Designing a minibinder against a HEAT repeat protein

The target is a HEAT repeat domain-containing protein from Armatimonadota, possibly a single domain of it: MKGTITGTGQQIVRNPTAASLMADIRSGDRALRHRAIVQSTLIGTPLIADLGRALGGDPAIVRAAQEALRRVVHHAARPLAASERRTACRELLKLTDPALPRAARVEALSLLGCVGNADVVPGLAGLLKDPDVAEEARMALARLPGSAARRALAATRTGFANEPAGRYPAASSRS

The starting binder has 81 residues: MTRKEEKTENFFKLYDKAIEEYDAARSGSIKRKIKALKYLVLAYEEYKKNDGEPLVAVDLLEQIVFFAKDIIWLIRRRRRR

In silico complex, binder last:
Amino acid sequence: MKGTITGTGQQIVRNPTAASLMADIRSGDRALRHRAIVQSTLIGTPLIADLGRALGGDPAIVRAAQEALRRVVHHAARPLAASERRTACRELLKLTDPALPRAARVEALSLLGCVGNADVVPGLAGLLKDPDVAEEARMALARLPGSAARRALAATRTGFANEPAGRYPAASSRS
Amino acid sequence: MTRKEEKTENFFKLYDKAIEEYDAARSGSIKRKIKALKYLVLAYEEYKKNDGEPLVAVDLLEQIVFFAKDIIWLIRRRRRR
């Protein structure tokens, strides 16, 4: 029975695809963008890459893509969905790529802090050395549960503590 | 402007305000996150006045829950520091 089933909405003859949701997110129609955001969890983690690529353009599209991304990632973190959550985290780590707009990297780091676990710690720790997003990576690690994140943050502080006894770093941070 | 168009515009005004406040609170401002939650609840109430789609109403409630959980996490971490 084609076209008679929708996953979530009133368009019982409509069956959204990743392509159709992304087209609606990119549309000039506010209501179509909002409906696509609401329905994004029908596709789920396969949308993450496309949503991330949409974070570098028109402000209205960027906002809609951010909202949809949040829906997909938060849904993946629901109880009894550990495999989906791991997939979401892997895709979010890809969005931290230095070649991507900073807005995409920052959004991905924020979401990793919300839903990540020990598995994302090596990727986040590597970003502590990237001045573009180091603070965002630190905040994500600080929000994660468990000792791996705490050890990664402590290792960075140990590295800072080994800097020469110059006057500059300590004095400048006192405000 | 029709009543339906006015109600839709009112909903999006409140909803967009909630998202804007939430984004502005990325640095962890509990006060701004509470403001975002307030606007989201108001947007939900406005949406319900329109006899809107049940799925959208559920989505709004899920977002309210997420905003509240985020605020709870920040409060708990501040008390531990």

The site is a largely helical surface, rich in arginine. The binder's helix 1 lies against target R30, H34, R63, E67 and R70, and its helix 3 against V38, R71, H74 and R143. All structures and outcomes here are model predictions, untested by experiment. Each trial alters the best design so far, called the template. Changes always name binder residues, and their partners belong to the target.

Trial 1 makes E20->D, S27->M and F66->Y. E20 in helix 1 grazes R63, loop residue S27 has no steady partner, and F66 in helix 3 rests on H74. Would you say these changes push predicted affinity up or down?

Result: Up, and this becomes the template. The binder shifts, D20 forms a salt bridge with R63, and M27 lies against M139, while Y66 stays on H74. The binder's D16 backbone also hydrogen bonds to R63. The new charge pair and nonpolar contact are both plausible contributors.

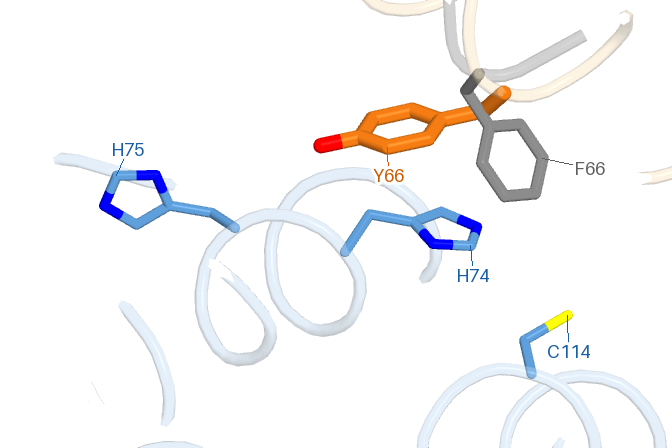
F66->Y near target H74, H75 and C114, with the old side chain gray, the new one orange and target residues blue. Here and below, any dashes link polar atoms that lie close in one sampled model; a bond that most other predictions lack is treated as absent in the text.

Trial 2 makes R77->Y, late in helix 3, where the arginine has no lasting contact. Is the variant predicted to bind more strongly or more weakly than the template?

Result: More strongly, so Y77 is carried forward. The pose adjusts and the ring settles on M139 and A142. This lone change earns the credit, probably because an aromatic ring covers that nonpolar patch better than a charged side chain.

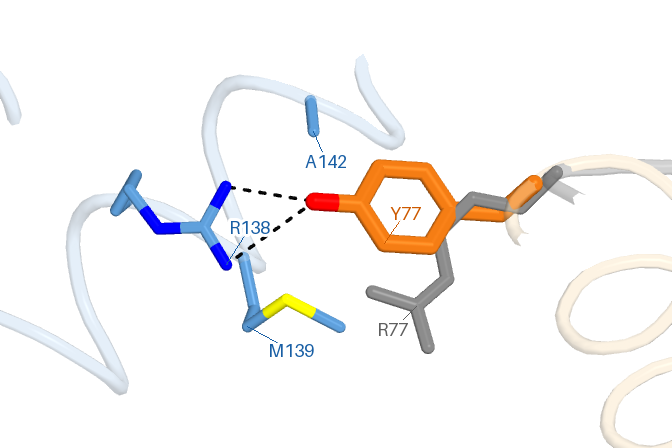
R77->Y with target R138, M139 and A142.

Trial 3 makes Y66->L, D70->E and R80->G in helix 3. Y66 rests on H74, D70 pairs with R143, and R80 brushes A142. Does modelled binding survive?

Result: Yes, essentially untouched, and the template stays. Despite a shift in pose, L66 still meets H74 and E70 still pairs with R143, while G80 has no partner. Preserving the kind of contact may be enough here.

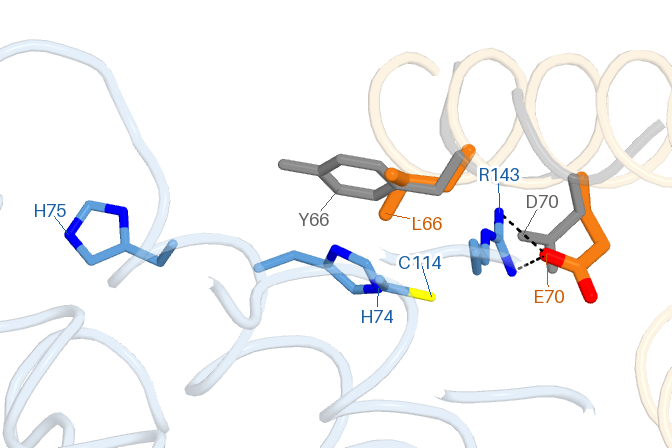
D70->E and Y66->L with target H74, H75, C114 and R143.

Trial 4 makes F11->M, Y15->W and D20->A in helix 1. F11 leans on H34, Y15 lies against H34 and E67 and hydrogen bonds to E67 and R71, and D20 pairs with R63. Which way does predicted affinity move?

Result: Sharply down, so the template stays. The variant cannot be placed reliably on the target. Tryptophan is bulkier and lacks tyrosine's hydroxyl, alanine cannot form a salt bridge, and methionine has no ring, so any of them could be responsible.

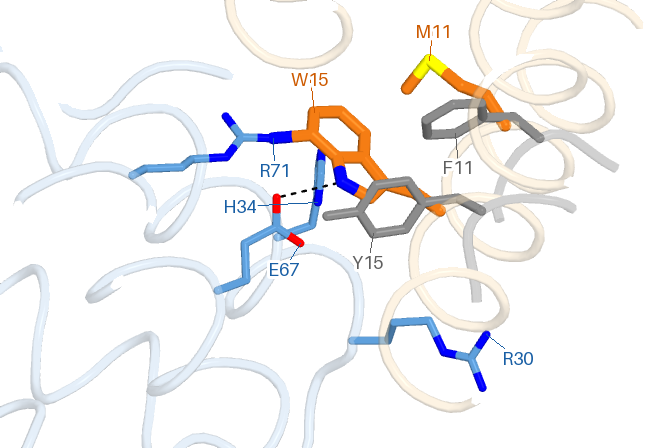
Y15->W and F11->M with target R30, H34, E67 and R71.

Trial 5 makes I19->M, R26->G and E53->D. I19 in helix 1 lies against R63 and E67. In the loops, R26 sits near the like charge of R102, and E53 has no steady partner. Should we expect a stronger or a weaker binder?

Result: Stronger, by prediction, and it becomes the template. M19 keeps the same partners, G26 has none, and D53 skims I5 and Q10. As the binder shifts, its Y22 hydrogen bonds to E107, M27 reaches V106, and D23 trades R70 for R63, which D16 releases. Relief of charge repulsion and a better seating of helix 1 may both help.

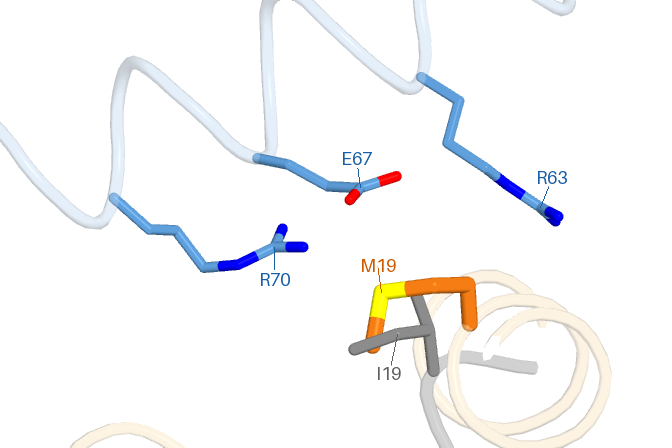
I19->M with target R63, E67 and R70.

Trial 6 makes K69->E in helix 3, where the lysine only just reaches R143. Does this leave predicted binding intact?

Result: Yes, much as it was, and K69 stays. The glutamate also only brushes R143, so its charge probably counts for little.

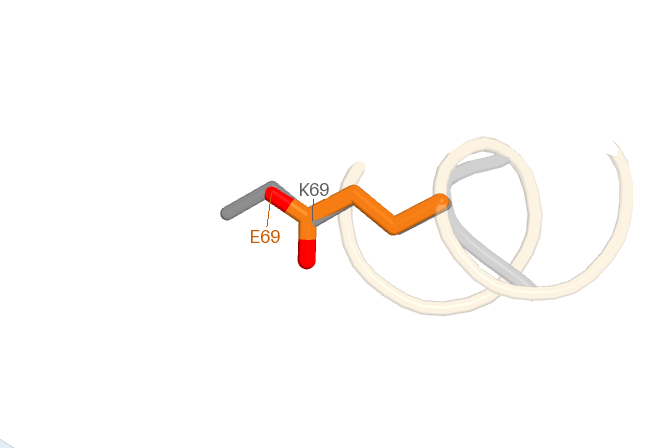
K69->E, with no target residue close enough to draw.

Trial 7 makes S29->N in a loop, I30->L in helix 2 and V58->T in helix 3. None of the old residues holds a target contact. Does computed affinity rise or fall?

Result: Neither, it seems, and the template stands. The new residues also stay clear of the target, which likely explains the tolerance. Elsewhere, binder M27 gains A140 and D53 pairs with R35, without evident benefit.

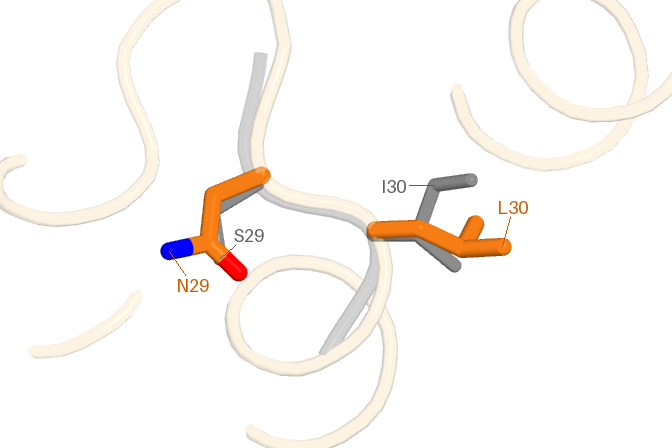
S29->N and I30->L, with no target residue near enough to show.

Trial 8 makes N50->H in helix 2, with V65->I and K69->D in helix 3. Only K69 touches the target, lightly, at R143. Is the modelled binder stronger or weaker?

Result: About on par, so nothing is carried forward. H50 and I65 find no partners, but D69 bridges to R143 and binder D53 to R35. Perhaps these added pairs gain little over contact with water, and binder D70 already serves R143.

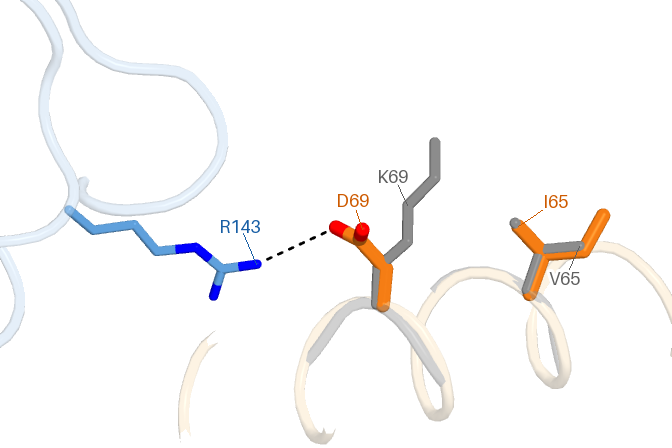
K69->D and V65->I with target R143.

Trial 9 makes D59->E, R80->E and R81->Q. D59 in helix 3 lies against V38 and pairs with R71. At the binder's tail, R80 has no steady partner and R81 grazes R138. Does predicted binding hold up?

Result: No, it is badly impaired, and the template stays. E59 keeps both partners, while E80 and Q81 have none. The binder loses hydrogen bonds from Y15 to R71 and Y22 to E107, though Q63 gains one to R71 and D23 pairs with R70. The longer acid may disturb the arrangement around R71, but the tail changes cannot be excluded.

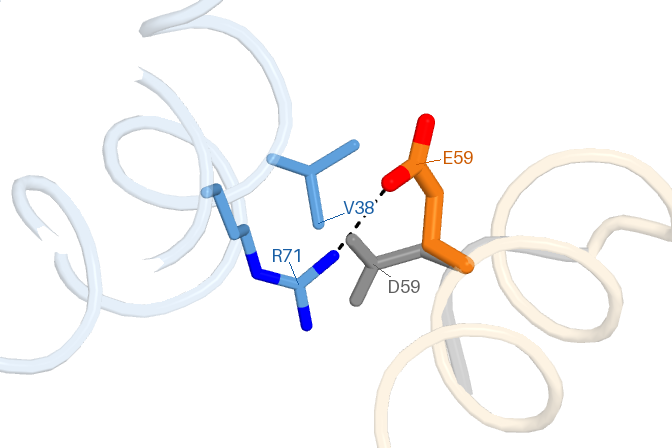
D59->E with target V38 and R71.

Trial 10 makes Y22->Q, D59->Y and Y66->F. Y22 in helix 1 lies against R70 and E107, hydrogen bonding to the latter. D59 meets V38 and R71, and Y66 rests on H74. What is your guess for predicted affinity, up or down?

Result: Far down, and the template is kept. Q22 loses its partners, while F66 stays on H74. In a shifted pose, Y59 meets I37 and R71 and hydrogen bonds to E67. Binder E62 takes over the salt bridge to R71, but Y15 and Q63 lose contacts there, and F12 leaves A31. Losing the ring at 22 and crowding R71 are both plausible costs.

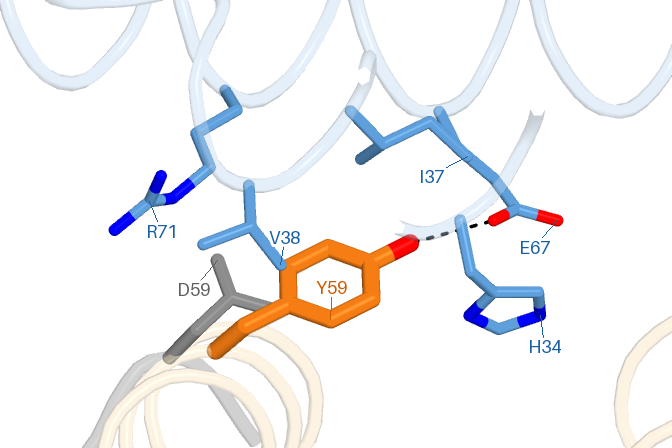
D59->Y with target H34, I37, V38, E67 and R71.

Trial 11 makes F12->N and D23->N in helix 1, with V56->I in helix 3. F12 covers R30, A31 and H34, D23 pairs with R63, and V56 brushes H34. Is this a stronger or weaker binder in the prediction?

Result: Much weaker, so the template stays. No dependable binding pose emerges. Removing a broad nonpolar contact and a salt bridge together could explain this, though no single change is isolated.

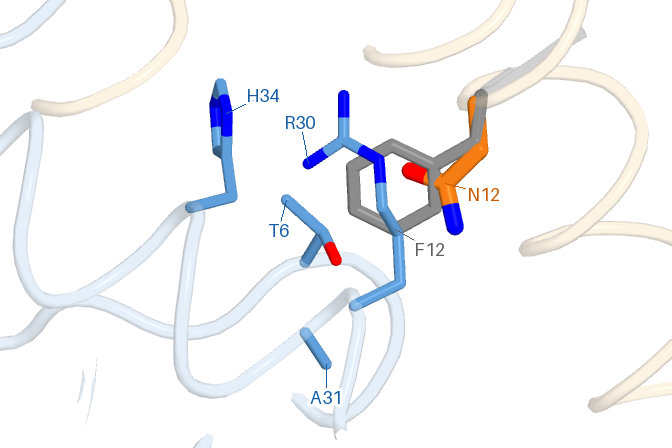
F12->N, overlaid on the template's pose, with target T6, R30, A31 and H34.

Trial 12 makes M19->I, D53->E and Y77->F. M19 lies against R63 and E67, D53 skims I5 and Q10, and Y77 covers M139 and A142. Is computed binding preserved?

Result: No, it is impaired, and the changes are dropped. The pose moves, with I19 keeping its partners, E53 meeting I12, and F77 touching A142 and Y168 but leaving M139. The indirect gains of trial 5 reverse: binder Y22 loses its hydrogen bond, M27 leaves V106, D23 returns to R70 and D16 to R63. Since G26 remains, that seating may depend on position 19 or 53, although F77 could also contribute.

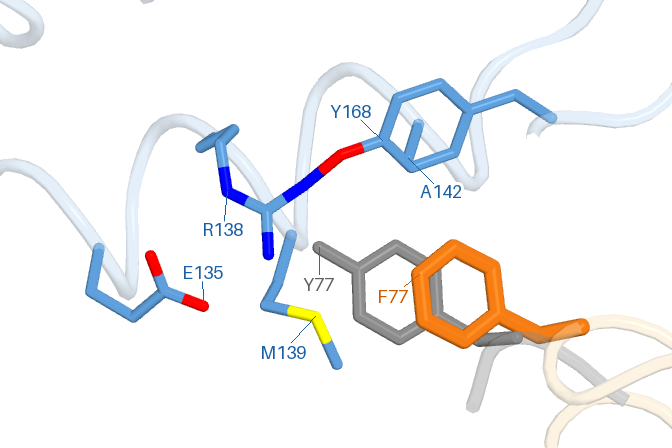
Y77->F with target E135, R138, M139, A142 and Y168.

Trial 13 makes K7->N, early in helix 1, where the lysine has no regular partner. Does this move predicted affinity up or down?

Result: Neither way, apparently, and K7 stays. Asparagine has no partner either, so the target probably senses little difference.

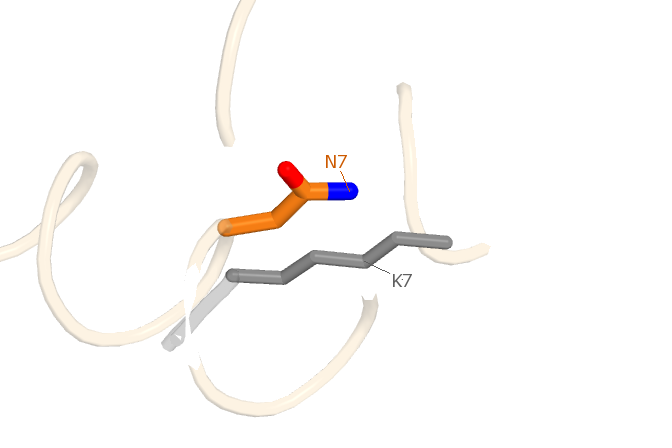
K7->N, with no target residue within drawing range.

Trial 14 makes E6->K, also in helix 1, where the glutamate makes no lasting contact. Do you expect stronger or weaker binding?

Result: Predicted binding is about level, and the template stands. K6 also stays off the target, so its charge seems unimportant. A distant salt bridge appears between binder R81 and E135, with no clear gain.

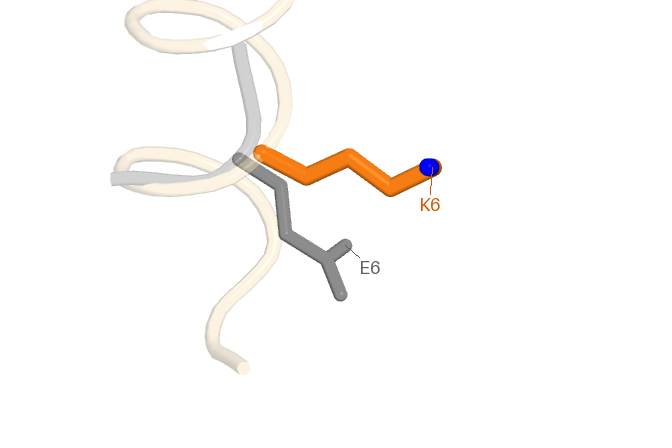
E6->K, with no target residue close enough to appear.

Trial 15 makes D16->W, D20->Q and D59->I. These aspartates pair with R30, R63 and R71 respectively, and D59 also touches V38. Does modelled binding stay intact?

Result: No, it suffers greatly, and the template is retained. The variant has no reliable position on the target. The likely cause is the loss of acids facing the arginines, possibly compounded by tryptophan's bulk.

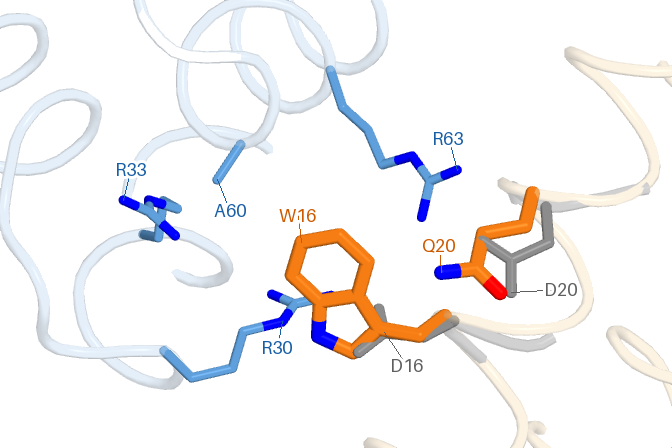
D16->W and D20->Q, overlaid on the template's pose, with target R30, R33, A60 and R63.

The best design comes from trial 5 and carries I19->M, E20->D, R26->G, S27->M, E53->D, F66->Y and R77->Y. Its interface is modelled with confidence, and it is predicted to bind far better than the start: MTRKEEKTENFFKLYDKAMDEYDAAGMGSIKRKIKALKYLVLAYEEYKKNDGDPLVAVDLLEQIVYFAKDIIWLIRYRRRR

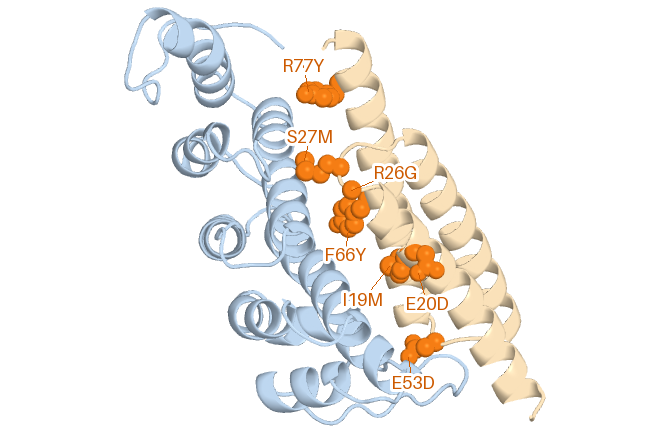
The final complex, with the target pale blue, the binder pale orange and side chains differing from the start as orange spheres.

So what does this target want? The predictions favor acids facing its arginines: binder D16 for R30, D20 and D23 for R63, D59 for R71, and D70 for R143, where glutamate also seems acceptable. They favor rings at F12 and Y15 around H34, at Y22 beside R70 and E107, and at W73 and Y77 over M139 and A142. M19 lies against R63 and E67, and M27 covers the patch from V106 to M139. Position 66 appears to accept a ring or leucine against H74.

The predictions argue against stripping the rings or acids from helix 1, or replacing D59, even with glutamate, and possibly against a positive charge at 26. Those warnings come from combined changes, and only Y77 improves predicted binding in isolation. Changes away from the interface and extra salt bridges at its rim offer little.